# Mutating an antibody Fv against a YgjP-like metallopeptidase

The target is a YgjP-like metallopeptidase domain-containing protein from Oscillospiraceae, possibly represented here by a single domain.

Target sequence: MLDFLEEHLPERLRPLLEKARELLPELTRKYAELMGVEYGSVKITSAQKRFGSCSGKNNICYSYILMQYPIEAIEYVVVHELAHTVHHDHSRDFYNLIAEYMPDYKQREKLLKK

Starting Fv, numbered sequentially along each chain: VH: QVQLQESGPGLVAPSQSLSITCTVSGFSLTSYAVNWVRQPPGKGLEWLGMILRDGDAYYNSALKSRLSISKDNSKSQVFLKMNSLHTDDTARYYCARRKAAYLDYWGQGTTLTVSS VL: DIVLTQSPASLSASVGETVTITCRASGNISGRLAWYQQKQGKSPQLLVYSASKLADGVPSRFSGSGSGTQYSLKINSLQPEDFGSYYCQHKSGVSWTFGGGTKLEIK

Folding the sequences together gives this model.
């Protein structure tokens, strides 16, 4: 069965989708192993207003638009969503977990605003 | 069934090197990371290091300069090497399968004695 | 770095008693704690993970609890096979740390 994104994504954006499907599952796997967390599934979406999400069942989605950013920013989004497998909020504890594995996360987050 | 089994030299002189092999079965080293943990006689557990599925290794910072962990996925073997041994390295050495942030299966361990 | 302090270091108890072993973390670890049992002369075995989840095959008389910096392992109605040492463990960054252990002896 063809993916909805493959059927409806303009041809000029397909390279971003292909890159996302290659890179993001692997980065998620590597960082989950490093962080010692488990997650459910990884899906690529066409969301324009957010780079990633993590459901209450730890299923993770990423927007393909994330591929337009530097690798350091991409890695931050991955770690951010994986931290949601432990903390389902944006508390001090949530950011402390991110900082434990990515001390420079604030600098990386700024890259997403460009 | 998941099994891990350590094998090593048993007795080694100070200043020499240790090489211990962990042979695993019932799972693939491409699917699970492996940790090394030691236990001196009558004492607690000390983490030595881990090797991730992709082959990246991380070490206890106090021992990092003397440790090397590698693996051969096709032989289902993980290797621990430790240089410049001293008598404080006398311990039982374990390999253990990692799941998330925990160790769900352990080998029987192998005893290393460092004595002149 | 997170330091895990177990207490007591040792205790004596009789078969049928209920005991509680504690593990205190030097900072908030958010329930990311495991407990291991090591019987005399044997390798450690996972009992509890994520602070309160029992590993497969572990009897229900074992229970883990706690949050933040304070964690406990409770053993109801001790059996002869429960005597041995118990260790808590946490992963901080890339480092793994164990508590100092609690030796549970038969009275």
């Amino acid at each position: 069965m063809l993916d909805f994104l493959e059927e409806h994504l303009p041809e000029r954006l397909r390279p971003l989708l292909e890159k996302a499907r290659e890179l993001l599952p692997e980065l998620t796997r590597k960082y989950a192993e490093l962080m010692g967390v488990e997650y459910g599934s990884v899906k690529i979406t066409s969301a324009q207003k957010r780079f990633g999400s993590c459901s209450g069942k730890n299923n993770i989605c990423y927007s393909y638009i994330l591929m337009q950013y530097p690798i350091e920013a991409i890695e931050y989004v991955v770690v951010h969503e994986l931290a949601h497998t432990v903390h389902h909020d944006h508390s001090r504890d949530f950011y402390n977990l991110i900082a434990e594995y990515m001390p420079d996360y604030k600098q990386r987050e700024k890259l997403l605003k460009k | 069934q998941v099994q891990l089994q350590e094998s090593g030299p048993g007795l080694v002189a100070p200043s020499q090197s240790l090489s211990i092999t962990c042979t695993v079965s019932g799972f693939s080293l491409t699917s699970y990371a492996v940790n090394w943990v030691r236990q001196p006689p009558g004492k607690g557990l000390e983490w030595l290091g881990m090797i991730l599925r992709d082959g990246d290794a991380y070490y206890n910072s106090a021992l990092k300069s003397r440790l090397s962990i590698s693996k051969d996925n096709s032989k289902s073997q993980v290797f621990l090497k430790m240089n410049s041994l001293h008598t404080d390295d006398t311990a039982r050495y374990y390999c253990a399968r990692r799941k998330a942030a925990y160790l769900d299966y352990w080998g029987q361990g192998t005893t290393l004695t460092v004595s002149s | 770095d997170i330091v895990l302090t177990q207490s007591p270091a040792s205790l004596s108890a009789s078969v049928g008693e209920t005991v509680t072993i504690t593990c205190r973390a030097s900072g908030n670890i958010s329930g990311r704690l495991a407990w291991y049992q090591q019987k005399q002369g044997k390798s450690p075995q996972l009992l509890v993970y994520s602070a309160s989840k029992l590993a497969d095959g572990v009897p229900s008389r074992f229970s883990g609890s706690g949050s933040g910096t304070q964690y406990s392992l409770k053993i109801n109605s001790l059996q002869p096979e429960d005597f041995g040492s118990y260790y808590c463990q946490h992963k901080s960054g890339v480092s793994w740390t164990f508590g100092g252990g609690t030796k549970l002896e038969i009275k």

None of these binders has been made or assayed, so all structures and binding effects are predictions.

## Step 1: VH Arg53Leu and VH Tyr58Ser

In CDR-H2, VH Arg53 lies against target Arg29 and Glu33, hydrogen-bonding to the backbone of the first and forming a salt bridge with the second. VH Tyr58 rests on target Leu34. When Arg53Leu and Tyr58Ser are applied, contact with the target should weaken sharply. No reliable binding arrangement emerges. Both side chains shrink, probably leaving the target helix poorly covered, but their effects cannot be separated.

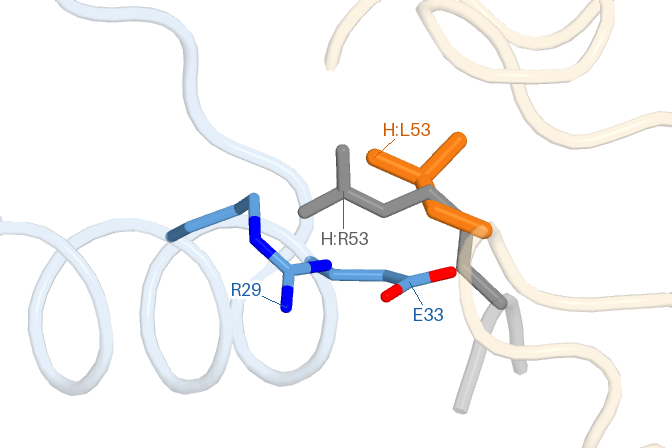
VH Arg53Leu near target Arg29 and Glu33, with the old side chain gray, the new one orange and target residues blue. The close-ups each come from a single predicted structure, whose polar contacts are dashed; the description keeps to bonds found in a majority of the models.

## Step 2: VH Ala101Ser and VL Lys91Arg

VH Ala101, in CDR-H3, sits against target Gly36, joined by a backbone hydrogen bond. VL Lys91, in CDR-L3, hydrogen-bonds to target Tyr101 and the Leu34 backbone. Once Ala101Ser and Lys91Arg are introduced, the predicted interaction weakens greatly. The Fv cannot be placed with confidence. Either larger side chain could crowd this close approach to the target backbone.

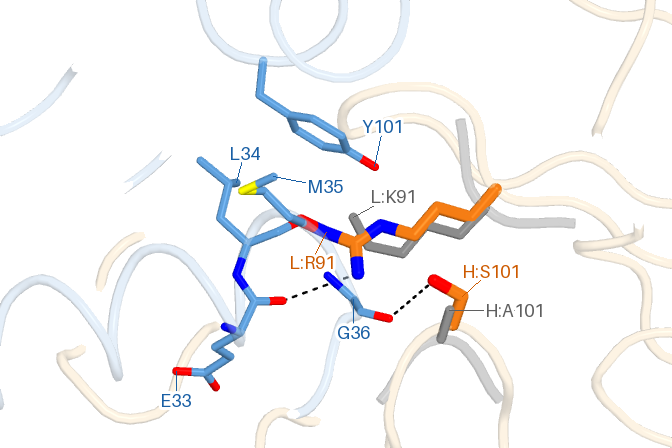
VL Lys91Arg and VH Ala101Ser near target Leu34, Gly36 and Tyr101.

## Step 3: VH Arg53Gln

This mutation changes only VH Arg53, whose salt bridge to target Glu33 comes with a nearby like charge, target Arg29. The variant's predicted affinity falls far below the baseline, and its placement is uncertain. Glutamine avoids the repulsion but plausibly lacks the size to span the helix face.

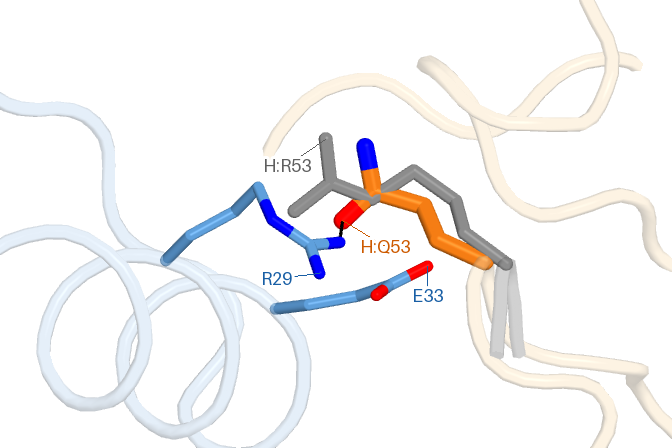
VH Arg53Gln beside target Arg29 and Glu33.

## Step 4: VH Leu52Val

VH Leu52, in CDR-H2, leans against target Glu33. In the modelling, Leu52Val appears to compromise binding severely, leaving no dependable complex. Valine is shorter and branches closer to the backbone, so it may fail to reach the helix or may disturb the loop.

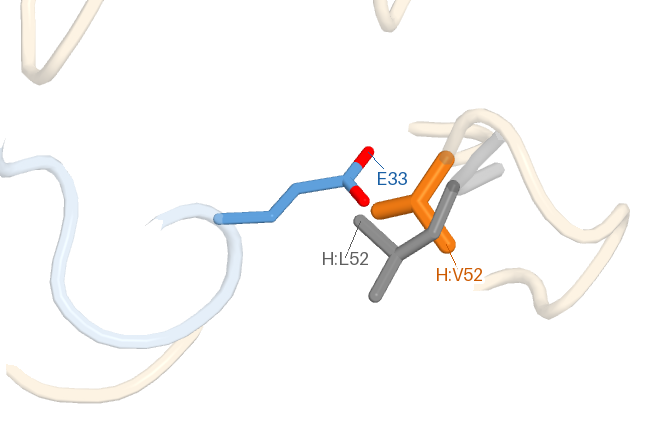
VH Leu52Val beside target Glu33.

## Step 5: VL Arg32Asp

VL Arg32, in CDR-L1, touches target Val86 and pairs with target Glu100. When Arg32Asp is applied, contact should become much weaker. No trustworthy pose is found. Aspartate probably falls short of the valine while presenting a negative charge to the glutamate.

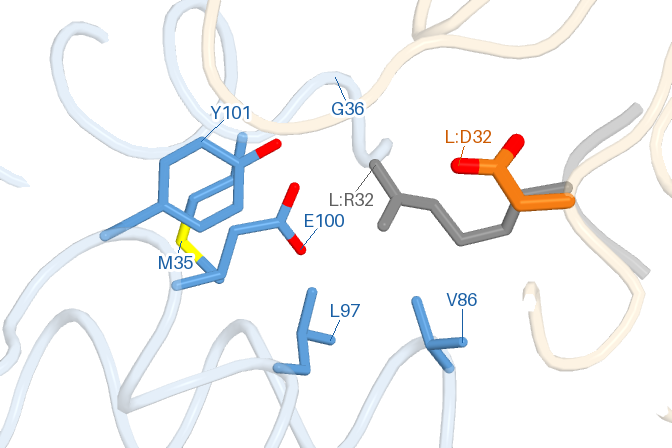
VL Arg32Asp near target Val86, Leu97, Glu100 and Tyr101.

## Step 6: VH Arg53Tyr

Here an aromatic ring replaces the arginine that contacts target Arg29 and Glu33. Once Arg53Tyr is introduced, the predicted interaction strengthens, and this design becomes the baseline.

The tyrosine lies across target Glu26, Arg29, Lys30 and Glu33 and hydrogen-bonds to Glu26. VH Leu52 gains contact with target Lys30 and Leu34, and VH Thr30 bonds through its backbone to target Arg29, although VL Arg32 loses its salt bridge. Position 53 evidently needs no positive charge. A broad ring probably covers the aliphatic stems of these charged residues better than leucine or glutamine can.

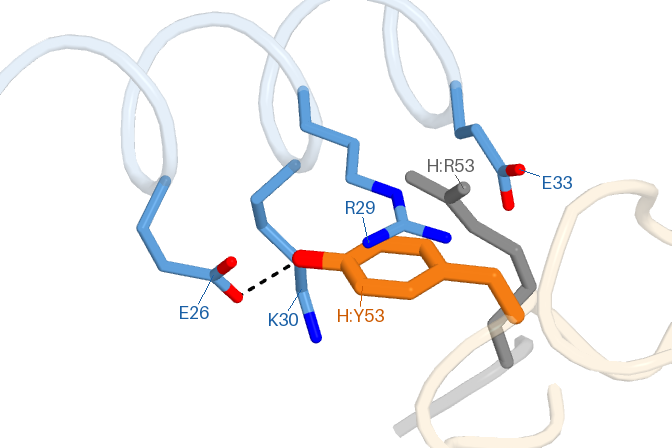
VH Arg53Tyr with target Glu26, Arg29, Lys30 and Glu33.

## Step 7: VH Tyr102Arg

VH Tyr102, in CDR-H3, makes no consistent contact with the target. With Tyr102Arg, predicted affinity rises above the baseline, and the mutation is carried forward.

The arginine forms a salt bridge with target Glu38, and the bridge from VL Arg32 to target Glu100 returns, while some CDR-H2 contacts with target Glu33 and Leu34 lapse. The gain likely comes from giving an acidic loop residue a long, positively charged partner.

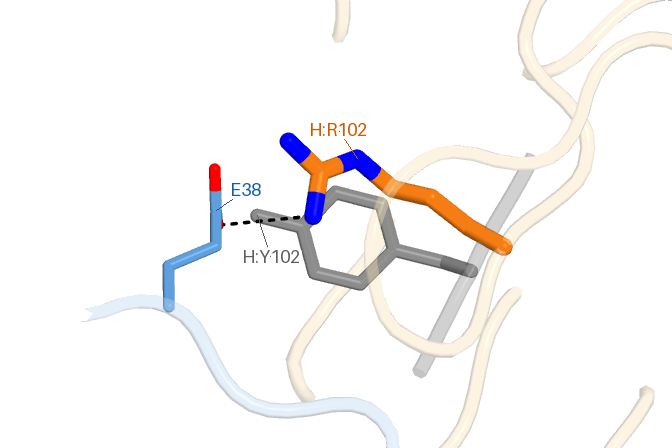
VH Tyr102Arg beside target Glu38.

## Step 8: VL Asn28Gly

VL Asn28, in CDR-L1, hydrogen-bonds to target Asp93. Computationally, Asn28Gly appears to be about neutral, and the baseline is retained. Glycine makes no lasting contact, and VL Arg32 trades its salt bridge for a hydrogen bond to the target Met35 backbone. The bond to Asp93 therefore seems dispensable.

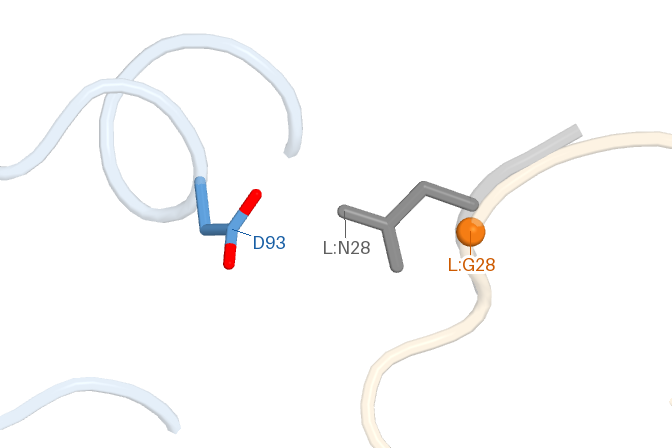
VL Asn28Gly beside target Asp93.

## Step 9: VH Ala33Ser and VH Arg98Gln

VH Ala33, in CDR-H1, only grazes target Glu33. VH Arg98, in CDR-H3, engages the same glutamate through packing, a salt bridge and a hydrogen bond to its backbone. When Ala33Ser and Arg98Gln are applied, contact should strengthen, and both enter the baseline.

The serine now touches and hydrogen-bonds to target Glu33, while the glutamine keeps the bond to its backbone. VL Ser30 gains a hydrogen bond to target His87, and VL Lys91 loses its bond to target Tyr101. Two neutral donors may fit around Glu33 better than one bulky cation, though neither mutation can be credited alone.

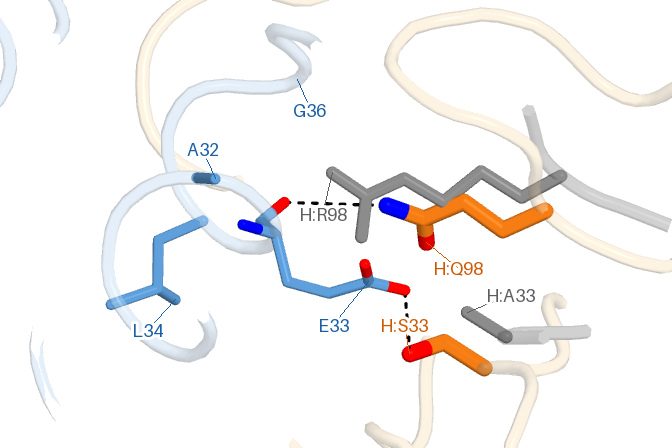
VH Arg98Gln and VH Ala33Ser near target Glu33, Leu34 and Gly36.

## Step 10: VH Ala100Asn

VH Ala100, in CDR-H3, rests against target Glu38. Once Ala100Asn is introduced, the predicted interaction weakens, so alanine stays. The asparagine hydrogen-bonds to Glu38, but VH Arg102 loses its salt bridge there. The new bond may displace a more valuable one.

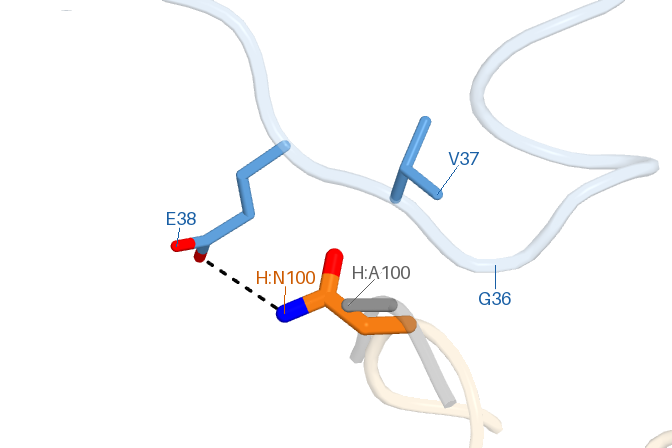
VH Ala100Asn beside target Gly36, Val37 and Glu38.

## Step 11: VH Tyr58Glu

The ring of VH Tyr58 covers target Leu34. The Tyr58Glu variant has lower predicted affinity than the baseline and is set aside. Glutamate scarcely reaches the leucine, and its charged tip is presumably a poor substitute for an aromatic face on this hydrophobic spot.

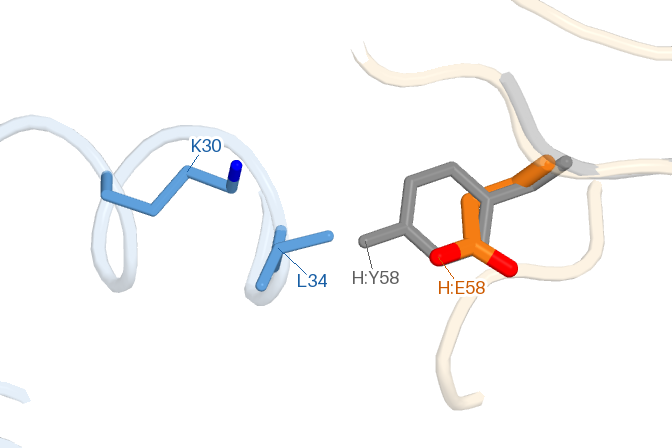
VH Tyr58Glu near target Lys30 and Leu34.

## Step 12: VH Tyr58Val and VL Lys91Pro

Both residues meet target Leu34: VH Tyr58 at its side chain and VL Lys91, which also touches target Gly36, at its backbone. In the calculations, Tyr58Val with Lys91Pro appears to compromise binding heavily, and neither is kept.

Valine only brushes the leucine. Proline still touches Gly36 but cannot donate the hydrogen bond, and several VH contacts rearrange. Loosening both holds on Leu34 could explain the drop, but each mutation's share is unknown.

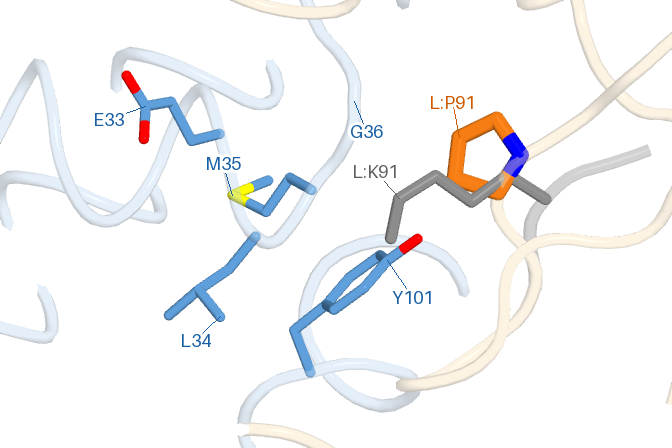
VL Lys91Pro near target Leu34, Met35, Gly36 and Tyr101.

## Step 13: VL Arg32Asn

In the baseline, VL Arg32 reaches target Val86 and Glu100. When Arg32Asn is applied, contact should weaken, so arginine remains. Asparagine holds neither partner. Since the salt bridge lapses in steps 6 and 8 without an overall penalty, arginine's length and packing may matter alongside its charge.

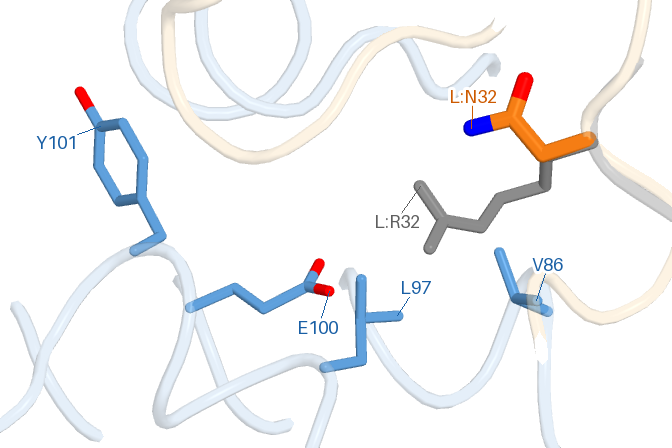
VL Arg32Asn near target Val86, Leu97, Glu100 and Tyr101.

## Step 14: VH Ala100Asn and VL Ser30Val

VH Ala100 touches target Glu38, and VL Ser30, in CDR-L1, hydrogen-bonds to target His87. Once Ala100Asn and Ser30Val are introduced, the modelled interaction weakens, and the baseline stands.

Valine swaps the hydrogen bond for packing against target Val86 and His87. Asparagine again bonds to Glu38, while the VH Arg102 salt bridge and the backbone bond from VH Ala101 to target Gly36 disappear. Ala100Asn is unfavorable alone, so the valine's effect is unclear.

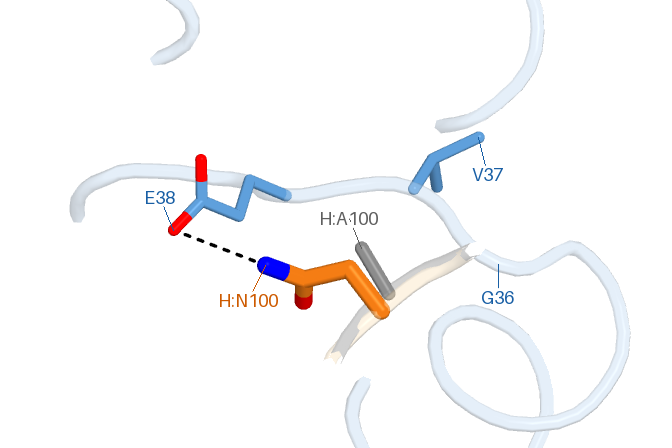
VH Ala100Asn with target Gly36, Val37 and Glu38.

## Step 15: VH Arg102Pro

VH Arg102 supplies the salt bridge to target Glu38. For the Arg102Pro variant, predicted affinity drops far below the baseline, and arginine is retained. Proline makes no stable contact, and neighboring VH Ala101 loses its backbone bond to target Gly36. Besides removing the charge, the rigid ring probably reshapes CDR-H3.

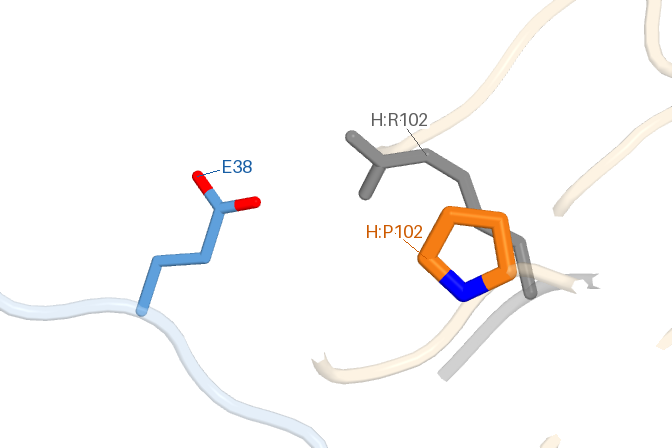
VH Arg102Pro beside target Glu38.

## Step 16: VH Ala100Asn and VL Leu33Arg

VH Ala100 adjoins target Glu38, whereas VL Leu33, in CDR-L1, has no regular target contact. As modelled, Ala100Asn with Leu33Arg appears to compromise binding, and the pair is discarded.

The asparagine only skims target residues 36 to 38, and the VH Arg102 salt bridge is again absent. The new arginine finds no partner. VL Arg32 gains a hydrogen bond to target Tyr101, but those from CDR-L1 to target Asp93 and His87 vanish. That loop may shift, though any cost beyond the asparagine's is unresolved.

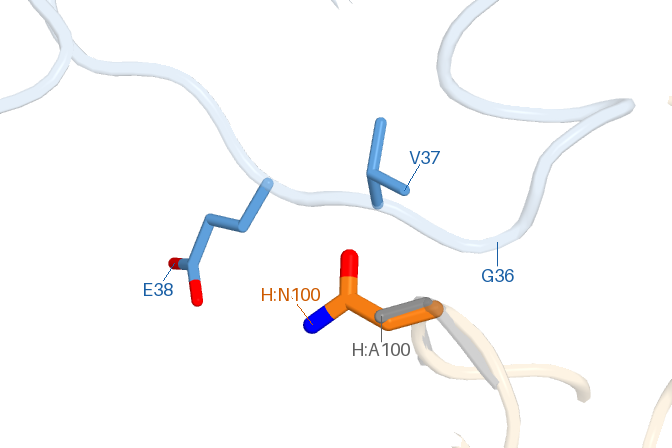
VH Ala100Asn near target Gly36, Val37 and Glu38.

## Step 17: VH Asp54Phe and VH Ala100Asn

VH Asp54, in CDR-H2, lies against target Lys30 and forms a salt bridge with it, while VH Ala100 touches target Glu38. When Asp54Phe and Ala100Asn are applied, contact should weaken greatly, so the baseline is unchanged.

Phenylalanine rests on target Lys30 and Leu34, and asparagine bonds to Glu38. However, Lys30 loses its salt bridges to both VH Asp54 and VH Asp56, along with its contact with VH Leu52. The decline exceeds that of Ala100Asn alone, suggesting that the lysine is better served by acidic partners than by extra hydrophobic surface.

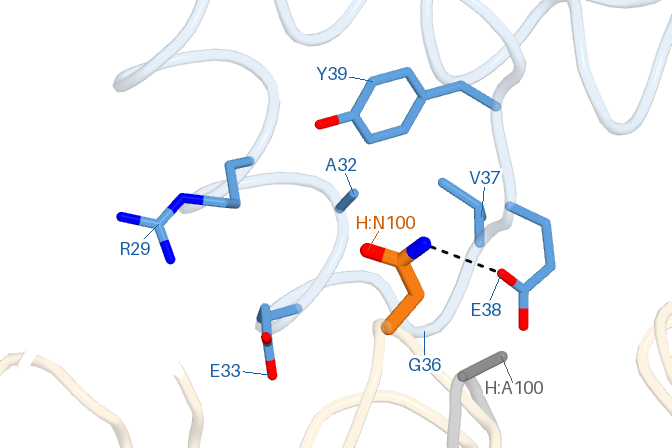
VH Ala100Asn near target Glu33, Gly36, Val37 and Glu38.

## The resulting design and the target's preferences

The best design comes from step 9 and carries VH Ala33Ser, Arg53Tyr, Arg98Gln and Tyr102Arg, with VL unchanged. It is predicted to bind far better than the starting Fv, through a confidently modelled interface.

Final sequence: VH: QVQLQESGPGLVAPSQSLSITCTVSGFSLTSYSVNWVRQPPGKGLEWLGMILYDGDAYYNSALKSRLSISKDNSKSQVFLKMNSLHTDDTARYYCARQKAARLDYWGQGTTLTVSS VL: DIVLTQSPASLSASVGETVTITCRASGNISGRLAWYQQKQGKSPQLLVYSASKLADGVPSRFSGSGSGTQYSLKINSLQPEDFGSYYCQHKSGVSWTFGGGTKLEIK

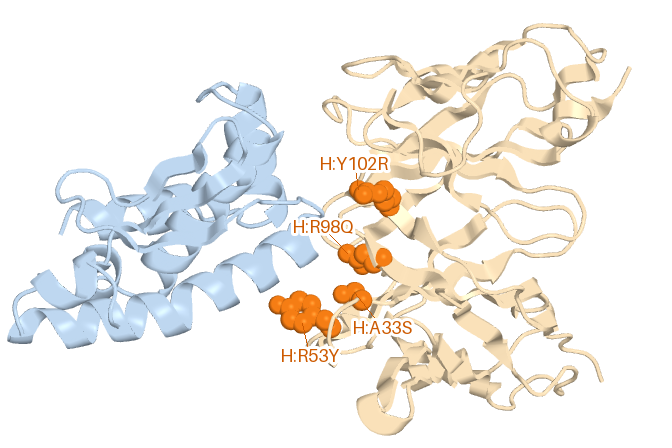
The final complex, with the target pale blue, the binder pale orange and side chains that differ from the start as orange spheres.

Along the target helix from Glu26 to Leu34, the predictions favor broad coverage: tyrosine at VH 53, leucine at VH 52 and tyrosine at VH 58 over target Leu34. Target Lys30 appears to suit the aspartates at VH 54 and 56, and target Glu33 the neutral pairing of VH Ser33 and Gln98.

At the target loop from Gly36 to Glu38, they favor small alanines at VH 100 and 101, with arginine at VH 102 supplying the countercharge. On the VL side, Arg32 offers length and positive charge toward target Val86 and Glu100, whereas the Asn28 bond to target Asp93 seems optional. VL Lys91 is worth preserving for its bond to the target Leu34 backbone, although it and VH Ala101 are only ever changed alongside other mutations.

The predictions argue against smaller side chains at VH 52, 53 and 58 or VL 32, against proline at VH 102, and against adding a contact that disrupts an existing charge pair, as asparagine at VH 100 usually does.